Our target is a bacterial CRISPR-associated endoribonuclease, an enzyme that cuts RNA, and the sequence here may be just one domain of it.

Target sequence: MRVKITLQFPGQLIVPVHHFELLHGLIYASIRNEQYREHLHNEGYKYENRNFKGFCFSRLQGKHTASEGKLTFSSPVSFLFSTCDEQLMKELVSSLFTKDYVMIGHQRTTVLSVEQIEEKISERMRIRFLTPVTMYSTFMHNDKRKTYFYAPTEDDFSELIAANARKKYEAIFGQDPLDRTLTLTPLDKRHPKQVIFSFKKTIIKGWLGEFILQGDLELLKLVYDVGLGAKSSNGAGLFTVANHLDTKAEM

Against it we have a minibinder of 66 residues.

Starting binder: MKHERSLLFTATISDDGSSRRVEQVVTNSKGEVTEEIIEYKKANAKKGKKRLRKAIRRMLDLYLND

Computed backbone of the complex, before any changes:
Amino acid sequence: MRVKITLQFPGQLIVPVHHFELLHGLIYASIRNEQYREHLHNEGYKYENRNFKGFCFSRLQGKHTASEGKLTFSSPVSFLFSTCDEQLMKELVSSLFTKDYVMIGHQRTTVLSVEQIEEKISERMRIRFLTPVTMYSTFMHNDKRKTYFYAPTEDDFSELIAANARKKYEAIFGQDPLDRTLTLTPLDKRHPKQVIFSFKKTIIKGWLGEFILQGDLELLKLVYDVGLGAKSSNGAGLFTVANHLDTKAEM
Amino acid sequence: MKHERSLLFTATISDDGSSRRVEQVVTNSKGEVTEEIIEYKKANAKKGKKRLRKAIRRMLDLYLND
Repeated sequence: MRVKITLQFPGQLIVPVHHFELLHGLIYASIRNEQYREHLHNEGYKYENRNFKGFCFSRLQGKHTASEGKLTFSSPVSFLFSTCDEQLMKELVSSLFTKDYVMIGHQRTTVLSVEQIEEKISERMRIRFLTPVTMYSTFMHNDKRKTYFYAPTEDDFSELIAANARKKYEAIFGQDPLDRTLTLTPLDKRHPKQVIFSFKKTIIKGWLGEFILQGDLELLKLVYDVGLGAKSSNGAGLFTVANHLDTKAEM
Repeated sequence: MKHERSLLFTATISDDGSSRRVEQVVTNSKGEVTEEIIEYKKANAKKGKKRLRKAIRRMLDLYLND
């Protein structure tokens, strides 16, 4: 399920250009059940040494000006929140409407509306990332730990994205994904735009643009709800559907 | 052709300083509309918020179980 959350406030809302941490904080602060909040934050859905959270979210959207690494919004603002977890959606929405205010950083807002967003998911789609997709590996080079961020044009990128999606499937559903897989390729090799951002002092490279996403329908529905690639519960890898494509063109 | 009516959940709040009103609408896949309004005085906010949380969860259940 995906929702558009609209918030209102007096005057102006000033945030960094990259404000994923602020929205991440808003989401967790909206979970009223302390035991559930701590479990989701610290553990979530386990796969070996990985902890998946089962949600993704967009940046703030609205009328704004940009200056000196900050965005200044006029009221109202909105963002997308997406999860496959029905309990999480119920906790979030009920909390948003029962709180006196909702914090973005140190700034008070109030909820105006929550509206469901419905998009049809098919086995082959042109998609657009609203937040950067990221995928990386760590390795040793000259006895130093290095992180390598894959560009979407590299052969390994789609394979790592697919492996990540399959791990999310097993962690969330508790079932072997079997032959379920996907591919993610740039629509045009020149169109992916690199974005460098930080989350909790970690530098992350990610990519915006339009892509072809195709594969198993159930796996594609899952990654629409929880995001593609690494760091999806930190705001990465949220996409929308631009067009539906035929699975295979006939001659 | 009959169209795919989107499943729709919306919730909208209004607040006049002494009372809070939340209107919820669910439209199911058959186009049937369920609407619920929860209104309470802020002087009784604890009881009103409990009613509102239950109403939101029920309306989301109608959407999710369609």

The site on the target combines a helix, carrying Glu86 through Thr98, with a strand from Val111 to Gln116 and the nearby Met1. The binder pairs its first strand with that target strand, backbone to backbone, and lays its own helix against the target's.

Nothing here is measured in a lab: the structures are computed, and each effect is judged by how a prediction model rates the interface. Every trial makes one mutation in the best design so far, which we'll call the baseline.

## Trial 1: Phe9Val

We begin on the binder's first strand with Phe9Val. Phe9 rests against the target's Met1 and Val93, while its backbone hydrogen-bonds with that of Gln116.

The predicted effect is strongly negative, so the starting design remains our baseline. The model cannot place the mutant with confidence, which leaves us no new contacts to read. Valine suits a strand well, but it is probably too short to fill the hydrophobic space the ring occupied.

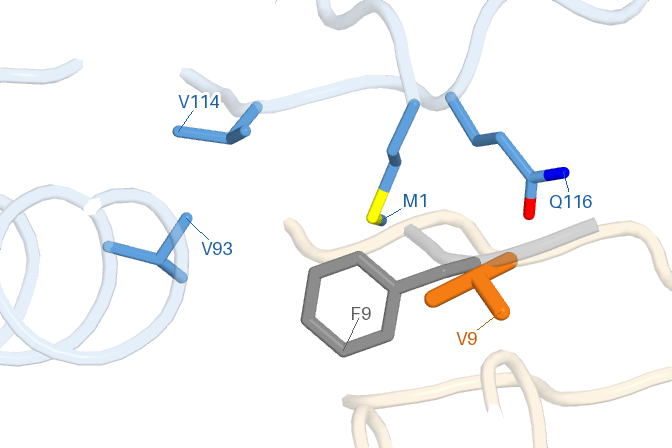
Phe9Val beside the target's Met1, Val93, Val114 and Gln116, with the old side chain in gray, the new one in orange and target residues in blue. Only one of the repeated predictions is pictured each time, with dashes for its possible hydrogen bonds; the text goes by what most predictions agree on, which may be fewer bonds.

## Trial 2: Asp61Tyr

Over on the binder's helix, Asp61 forms a salt bridge with the target's Lys90. The mutation is Asp61Tyr.

Here the predicted effect is negative, and we keep the aspartate. Again no reliable pose emerges. A likely reason is that tyrosine gives up the charge that complemented Lys90 and puts a bulky ring in its place.

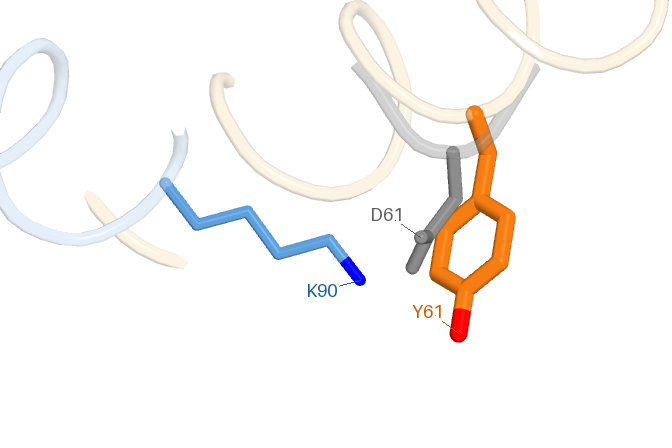
Asp61Tyr, shown with the target's Lys90.

## Trial 3: Leu52Trp

Leu52Trp enlarges a residue of the binder's helix that sits against the target's Phe97 and Thr98.

This has a large negative predicted effect, and the baseline stands. The binder's position becomes uncertain, so we can only infer why. Tryptophan is hydrophobic, but its broad double ring may not fit a space shaped around leucine.

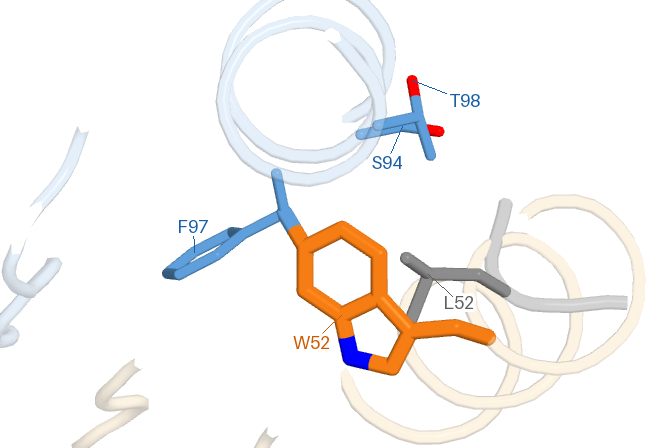
Leu52Trp near the target's Ser94, Phe97 and Thr98.

## Trial 4: Arg57Phe

Next comes Arg57Phe, also in the binder's helix. Arg57 lies along the target's Lys90 and makes a salt bridge with Glu91.

The predicted effect is positive, and Phe57 joins the baseline. The ring packs against Lys90 and Ser94. Meanwhile the binder's Arg53, one turn away, leaves Thr98, takes over the salt bridge to Glu91 and hydrogen-bonds to Ser94.

Remember that lysine has a long hydrocarbon stem, a good surface for a ring to lie on. The design seems to gain that packing while still giving Glu91 a partner.

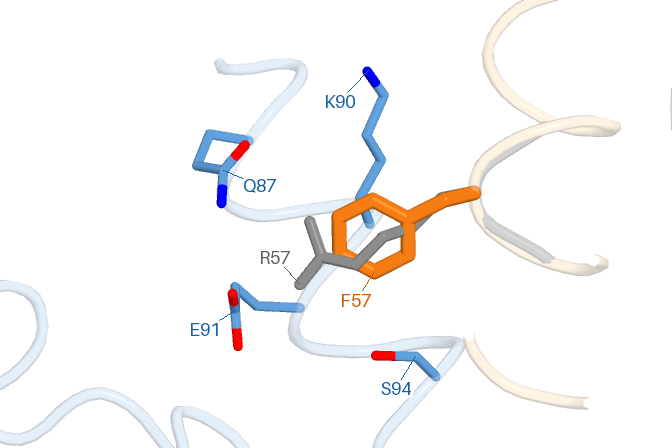
Arg57Phe among the target's Gln87, Lys90, Glu91 and Ser94.

## Trial 5: Tyr63Phe

Toward the end of the binder's helix, Tyr63 contacts the target's Met1 and Gln116 and hydrogen-bonds to the latter. Tyr63Phe removes only its hydroxyl.

We get a positive predicted effect and carry Phe63 forward. The hydrogen bond is gone, but the ring keeps both neighbors, and the binder's Leu64, already near Met1 at the start, now packs against it. Perhaps the hydroxyl's bond was worth little, and a fully nonpolar ring settles better beside the methionine.

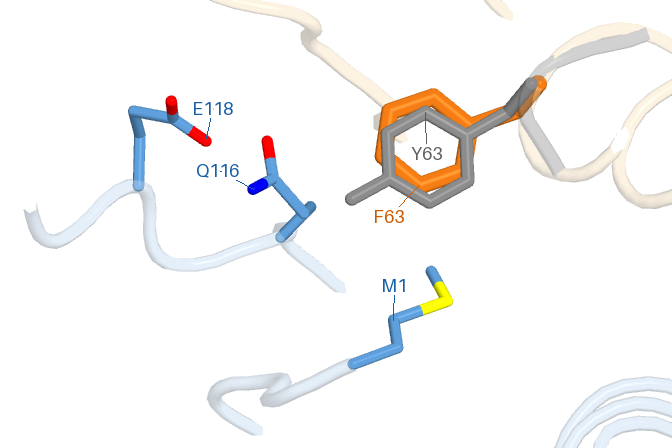
Tyr63Phe with the target's Met1, Gln116 and Glu118.

## Trial 6: Lys2Arg

Lys2Arg exchanges one positive side chain for another in the loop that begins the binder. Lys2 has no lasting contact with the target.

The predicted effect is neutral, and we stay with lysine. Arginine finds no steady partner either, as we might expect from a conservative change outside the interface.

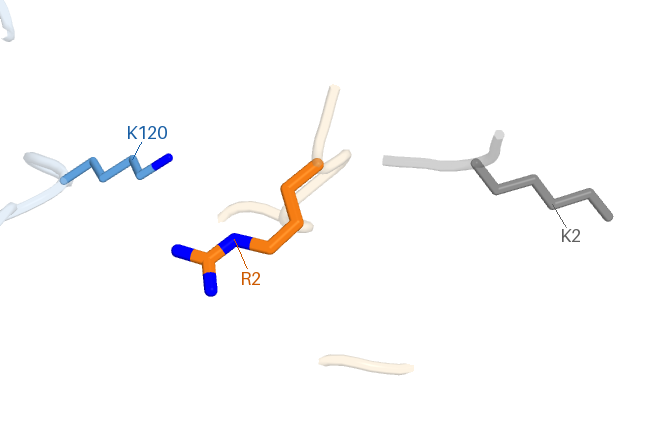
Lys2Arg and the target's Lys120, with the old binder laid onto the new pose.

## Trial 7: Ala11Leu

Back on the first strand, the binder's Ala11 touches the target's Phe97 and pairs its backbone with Val114. We try Ala11Leu.

In the prediction, the effect is negligible, so Ala11 stays. Leucine keeps both interactions, while the binder's Phe9 shifts away from Val93 and toward Gln116. There appears to be room for a larger residue, but the extra bulk may simply trade one bit of packing for another.

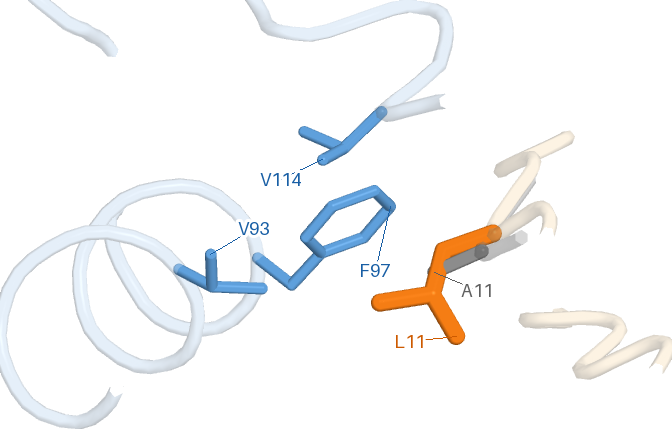
Ala11Leu alongside the target's Val93, Phe97 and Val114.

## Trial 8: Ala11Val

Ala11Val changes the same alanine, with its contact to the target's Phe97 and its backbone bonds to Val114.

This time the predicted effect is negative, and the baseline is unchanged. Valine preserves those interactions. The binder's Phe9 again leaves Val93, now touching Val3 as well as Gln116, and its Leu60 loses the target's Met1.

Size alone cannot explain this, since the larger leucine is tolerated. Valine branches right next to the backbone, and bulk there may push the neighboring packing out of place.

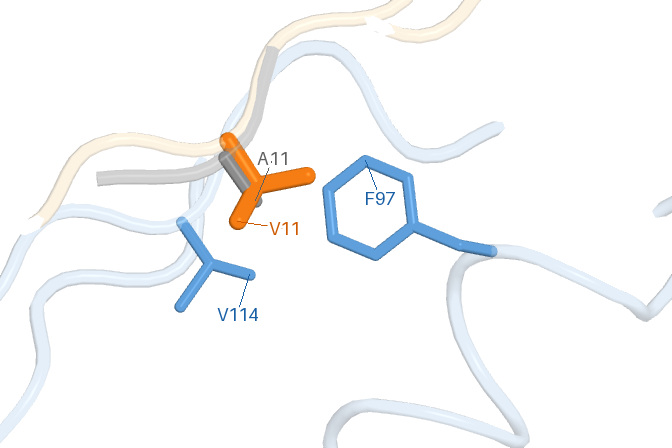
Ala11Val next to the target's Phe97 and Val114.

## Trial 9: Phe9Val

We return to Phe9Val, now on a baseline that contains Phe57 and Phe63. The binder's Phe9 still rests on the target's Met1 and Val93 and pairs with Gln116.

Once more, the predicted effect is strongly negative, and we retain Phe9. Now, though, we have a pose to inspect. Valine keeps the backbone pairing with Gln116 but reaches neither Met1 nor Val93. That suggests strand pairing is not enough without a side chain that reaches the hydrophobic surface.

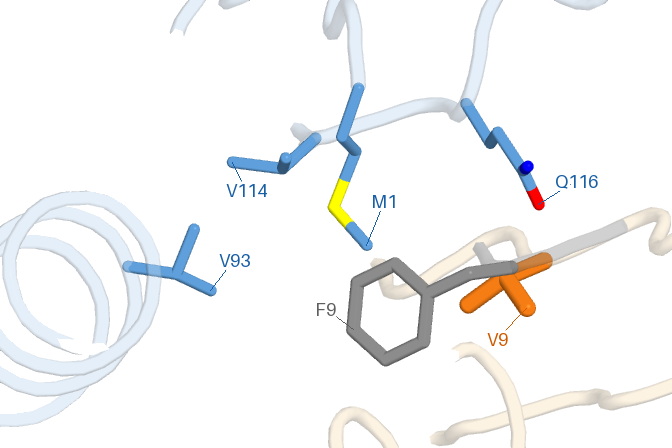
Phe9Val with the target's Met1, Val93, Val114 and Gln116.

## Trial 10: Thr12Lys

The binder's Thr12, on the same strand, only grazes the target's Phe97, Leu112 and Ser113. The mutation is Thr12Lys.

The predicted effect is about nil, so threonine remains. Lysine does pack against Ser113. Side chains alternate between the faces of a strand, however, so this one probably points away from the core that positions 9 and 11 face, and contributes little.

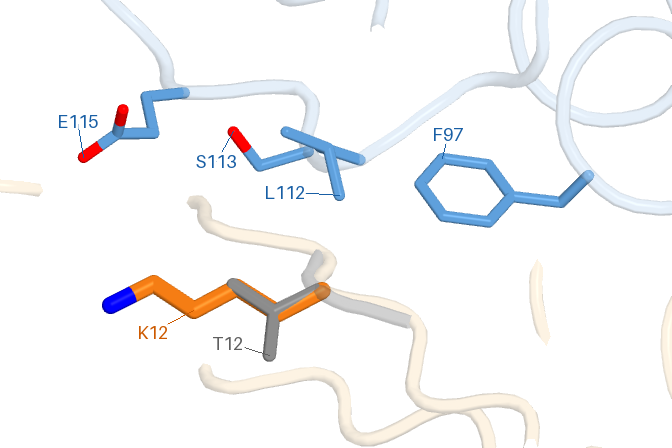
Thr12Lys near the target's Phe97, Leu112, Ser113 and Glu115.

## Trial 11: Leu52Thr

With Leu52Thr, we put a smaller, polar residue where the binder's leucine meets the target's Phe97 and Thr98.

The predicted effect is sharply negative; Leu52 stays. No dependable pose comes back. Threonine offers less hydrophobic surface and is less comfortable in a helix. Taken with the tryptophan result, this suggests the position needs a nonpolar side chain of about leucine's size.

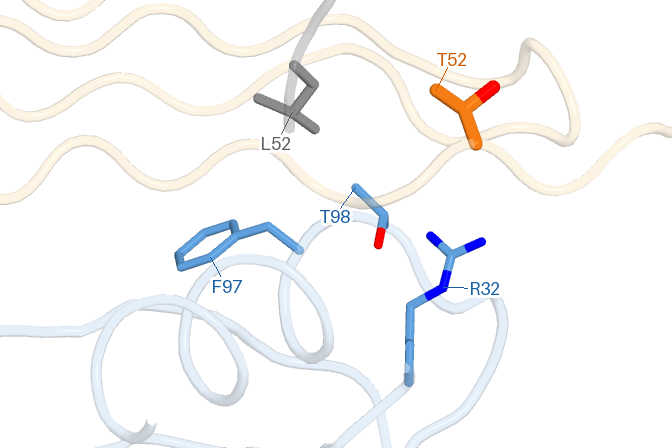
Leu52Thr with the target's Arg32, Phe97 and Thr98, the variant laid onto the earlier design's pose.

## Trial 12: Lys42Ile

Lys42Ile puts a hydrophobic residue into a binder loop, where the lysine makes no consistent contact with the target.

The predicted effect is large and positive, and this becomes the baseline. Ile42 makes no steady target contact either, yet the interface changes. The binder's Arg5 gains a salt bridge with the target's Glu118, and its Leu7 now packs against Gln116 and pairs with that backbone.

That pairing used to belong to Phe9. In the new model the strand has slid by two residues, so Phe9 pairs with Val114 and Ala11 with Leu112. Isoleucine may alter how the binder's own fold settles, but the contacts don't explain how.

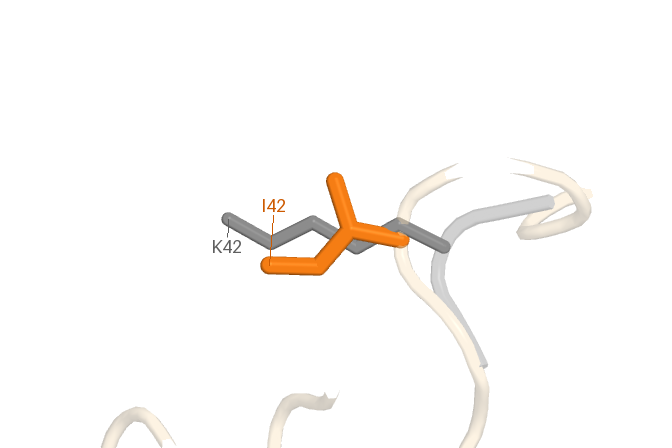
Lys42Ile, with no target residue close enough to be drawn.

## Trial 13: Leu64Glu

At the end of the binder's helix, Leu64 lies against the target's Met1 and Glu86. We make Leu64Glu.

A strongly negative predicted effect leaves the baseline as it is. The model no longer settles on a pose. Plausibly, glutamate both removes hydrophobic cover from Met1 and brings a negative charge up against Glu86.

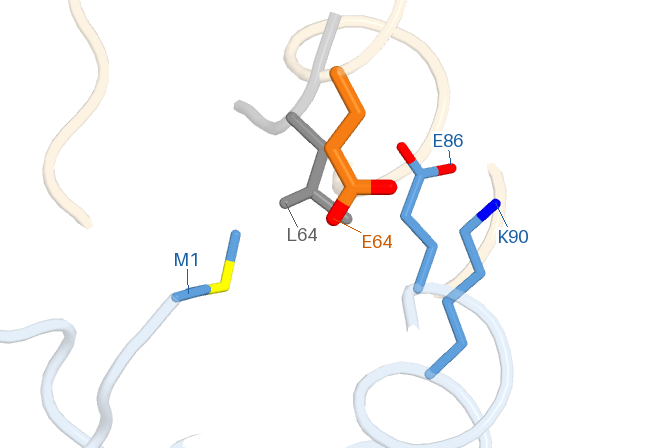
Leu64Glu beside the target's Met1, Glu86 and Lys90.

## Trial 14: Leu52Ile

Leu52Ile keeps the size of this binder side chain but moves its branch. The leucine still contacts the target's Phe97 and Thr98.

The predicted effect is essentially neutral, and we keep leucine. Isoleucine holds on to Thr98 but loses Phe97, which the binder's Arg20 now packs against. The binder's Arg53 also packs on Ser94, while its Asp61 comes near the like-charged Glu86. These shifts may cancel out, and the result fits a preference for a medium-sized hydrophobic residue.

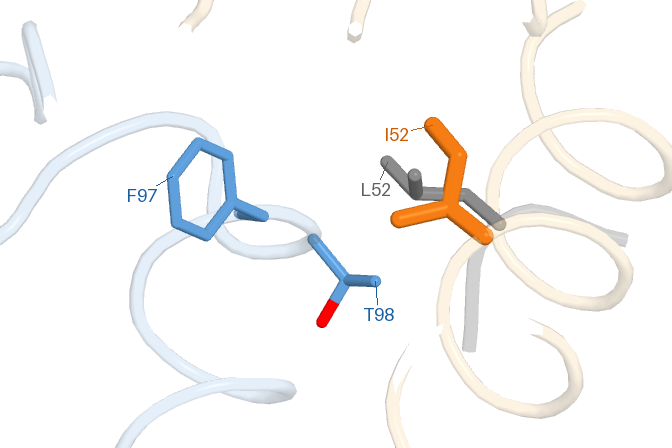
Leu52Ile with the target's Phe97 and Thr98.

## Trial 15: Leu8His

On the binder's first strand, Leu8 leans on the target's Glu115. The mutation is Leu8His.

We see no appreciable predicted effect, so Leu8 remains. Histidine makes the same contact with Glu115. Like position 12, this one probably lies on the strand's outer face, where a more polar side chain can serve equally well.

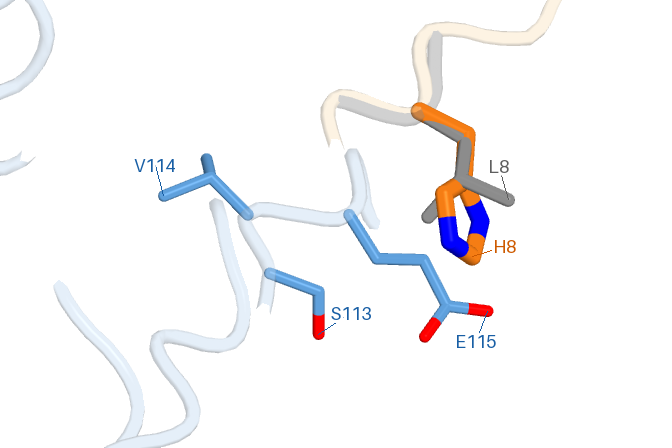
Leu8His next to the target's Ser113, Val114 and Glu115.

## Trial 16: Leu64Phe

Leu64Phe offers an aromatic ring where the binder's leucine meets the target's Met1 and Glu86.

Its predicted effect is strongly negative, and leucine is kept. The ring retains both contacts and adds Met89 and Lys90. Elsewhere, though, the binder's Leu7 stops packing on Gln116, and its Arg20 loses a hydrogen bond to the backbone of Phe97. The larger residue may wedge the binder out of position, gaining local contact at the expense of the overall fit.

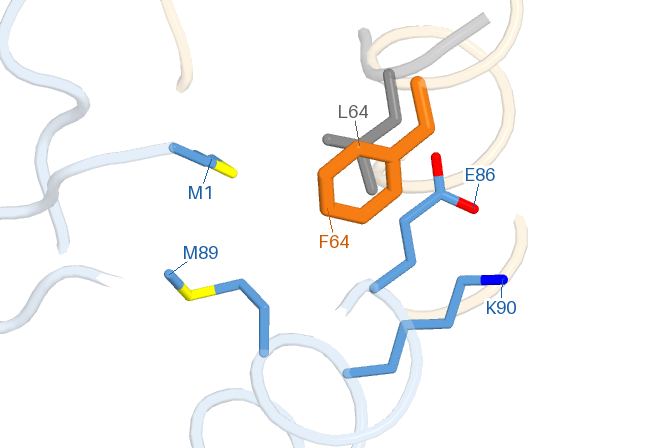
Leu64Phe among the target's Met1, Glu86, Met89 and Lys90.

## What the predictions favor

The best design is the one from trial 12, carrying Lys42Ile, Arg57Phe and Tyr63Phe. Its predicted interface is confident and rates far above the starting one, though whether it really binds is unknown.

Final binder: MKHERSLLFTATISDDGSSRRVEQVVTNSKGEVTEEIIEYKIANAKKGKKRLRKAIFRMLDLFLND

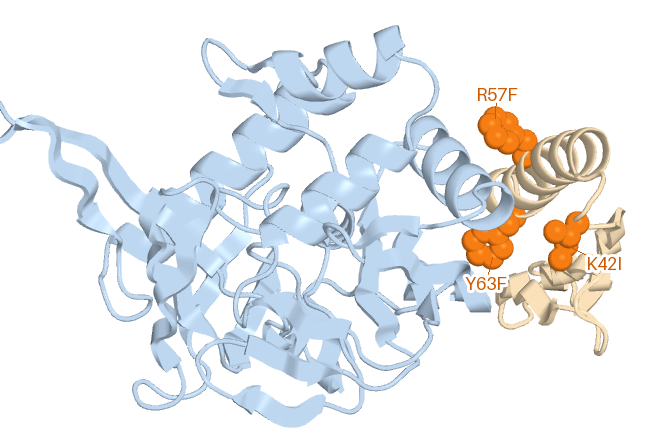
The whole final complex, with the target in pale blue, the binder in pale orange and the side chains that differ from the start as orange spheres.

So what does this target want? The predictions favor a binder that pairs with the target strand from Leu112 to Gln116 and covers the hydrophobic surface of Met1, Val93 and Phe97. On the binder's strand, that means a large ring at position 9, with alanine or leucine at 11, both explored before the strand slid. Positions 8 and 12 appear more forgiving.

On the binder's helix, the predictions favor leucine or isoleucine at 52, phenylalanine at 57 and 63, and leucine at 64. Ile56 and Leu60 complete that face, though neither was varied. Around it, the binder's Asp61 pairs with the target's Lys90, Arg53 with Glu91, Lys49 with Asp100 and Arg5 with Glu118; of these, only Asp61 was tested. Isoleucine at 42 is favored too, apparently indirectly.

The changes to avoid, by these predictions, are valine at 9 or 11, tryptophan or threonine at 52, tyrosine in place of the charge at 61, and glutamate or phenylalanine at 64. Within the hydrophobic core, the right size and shape seem to matter more than added contact.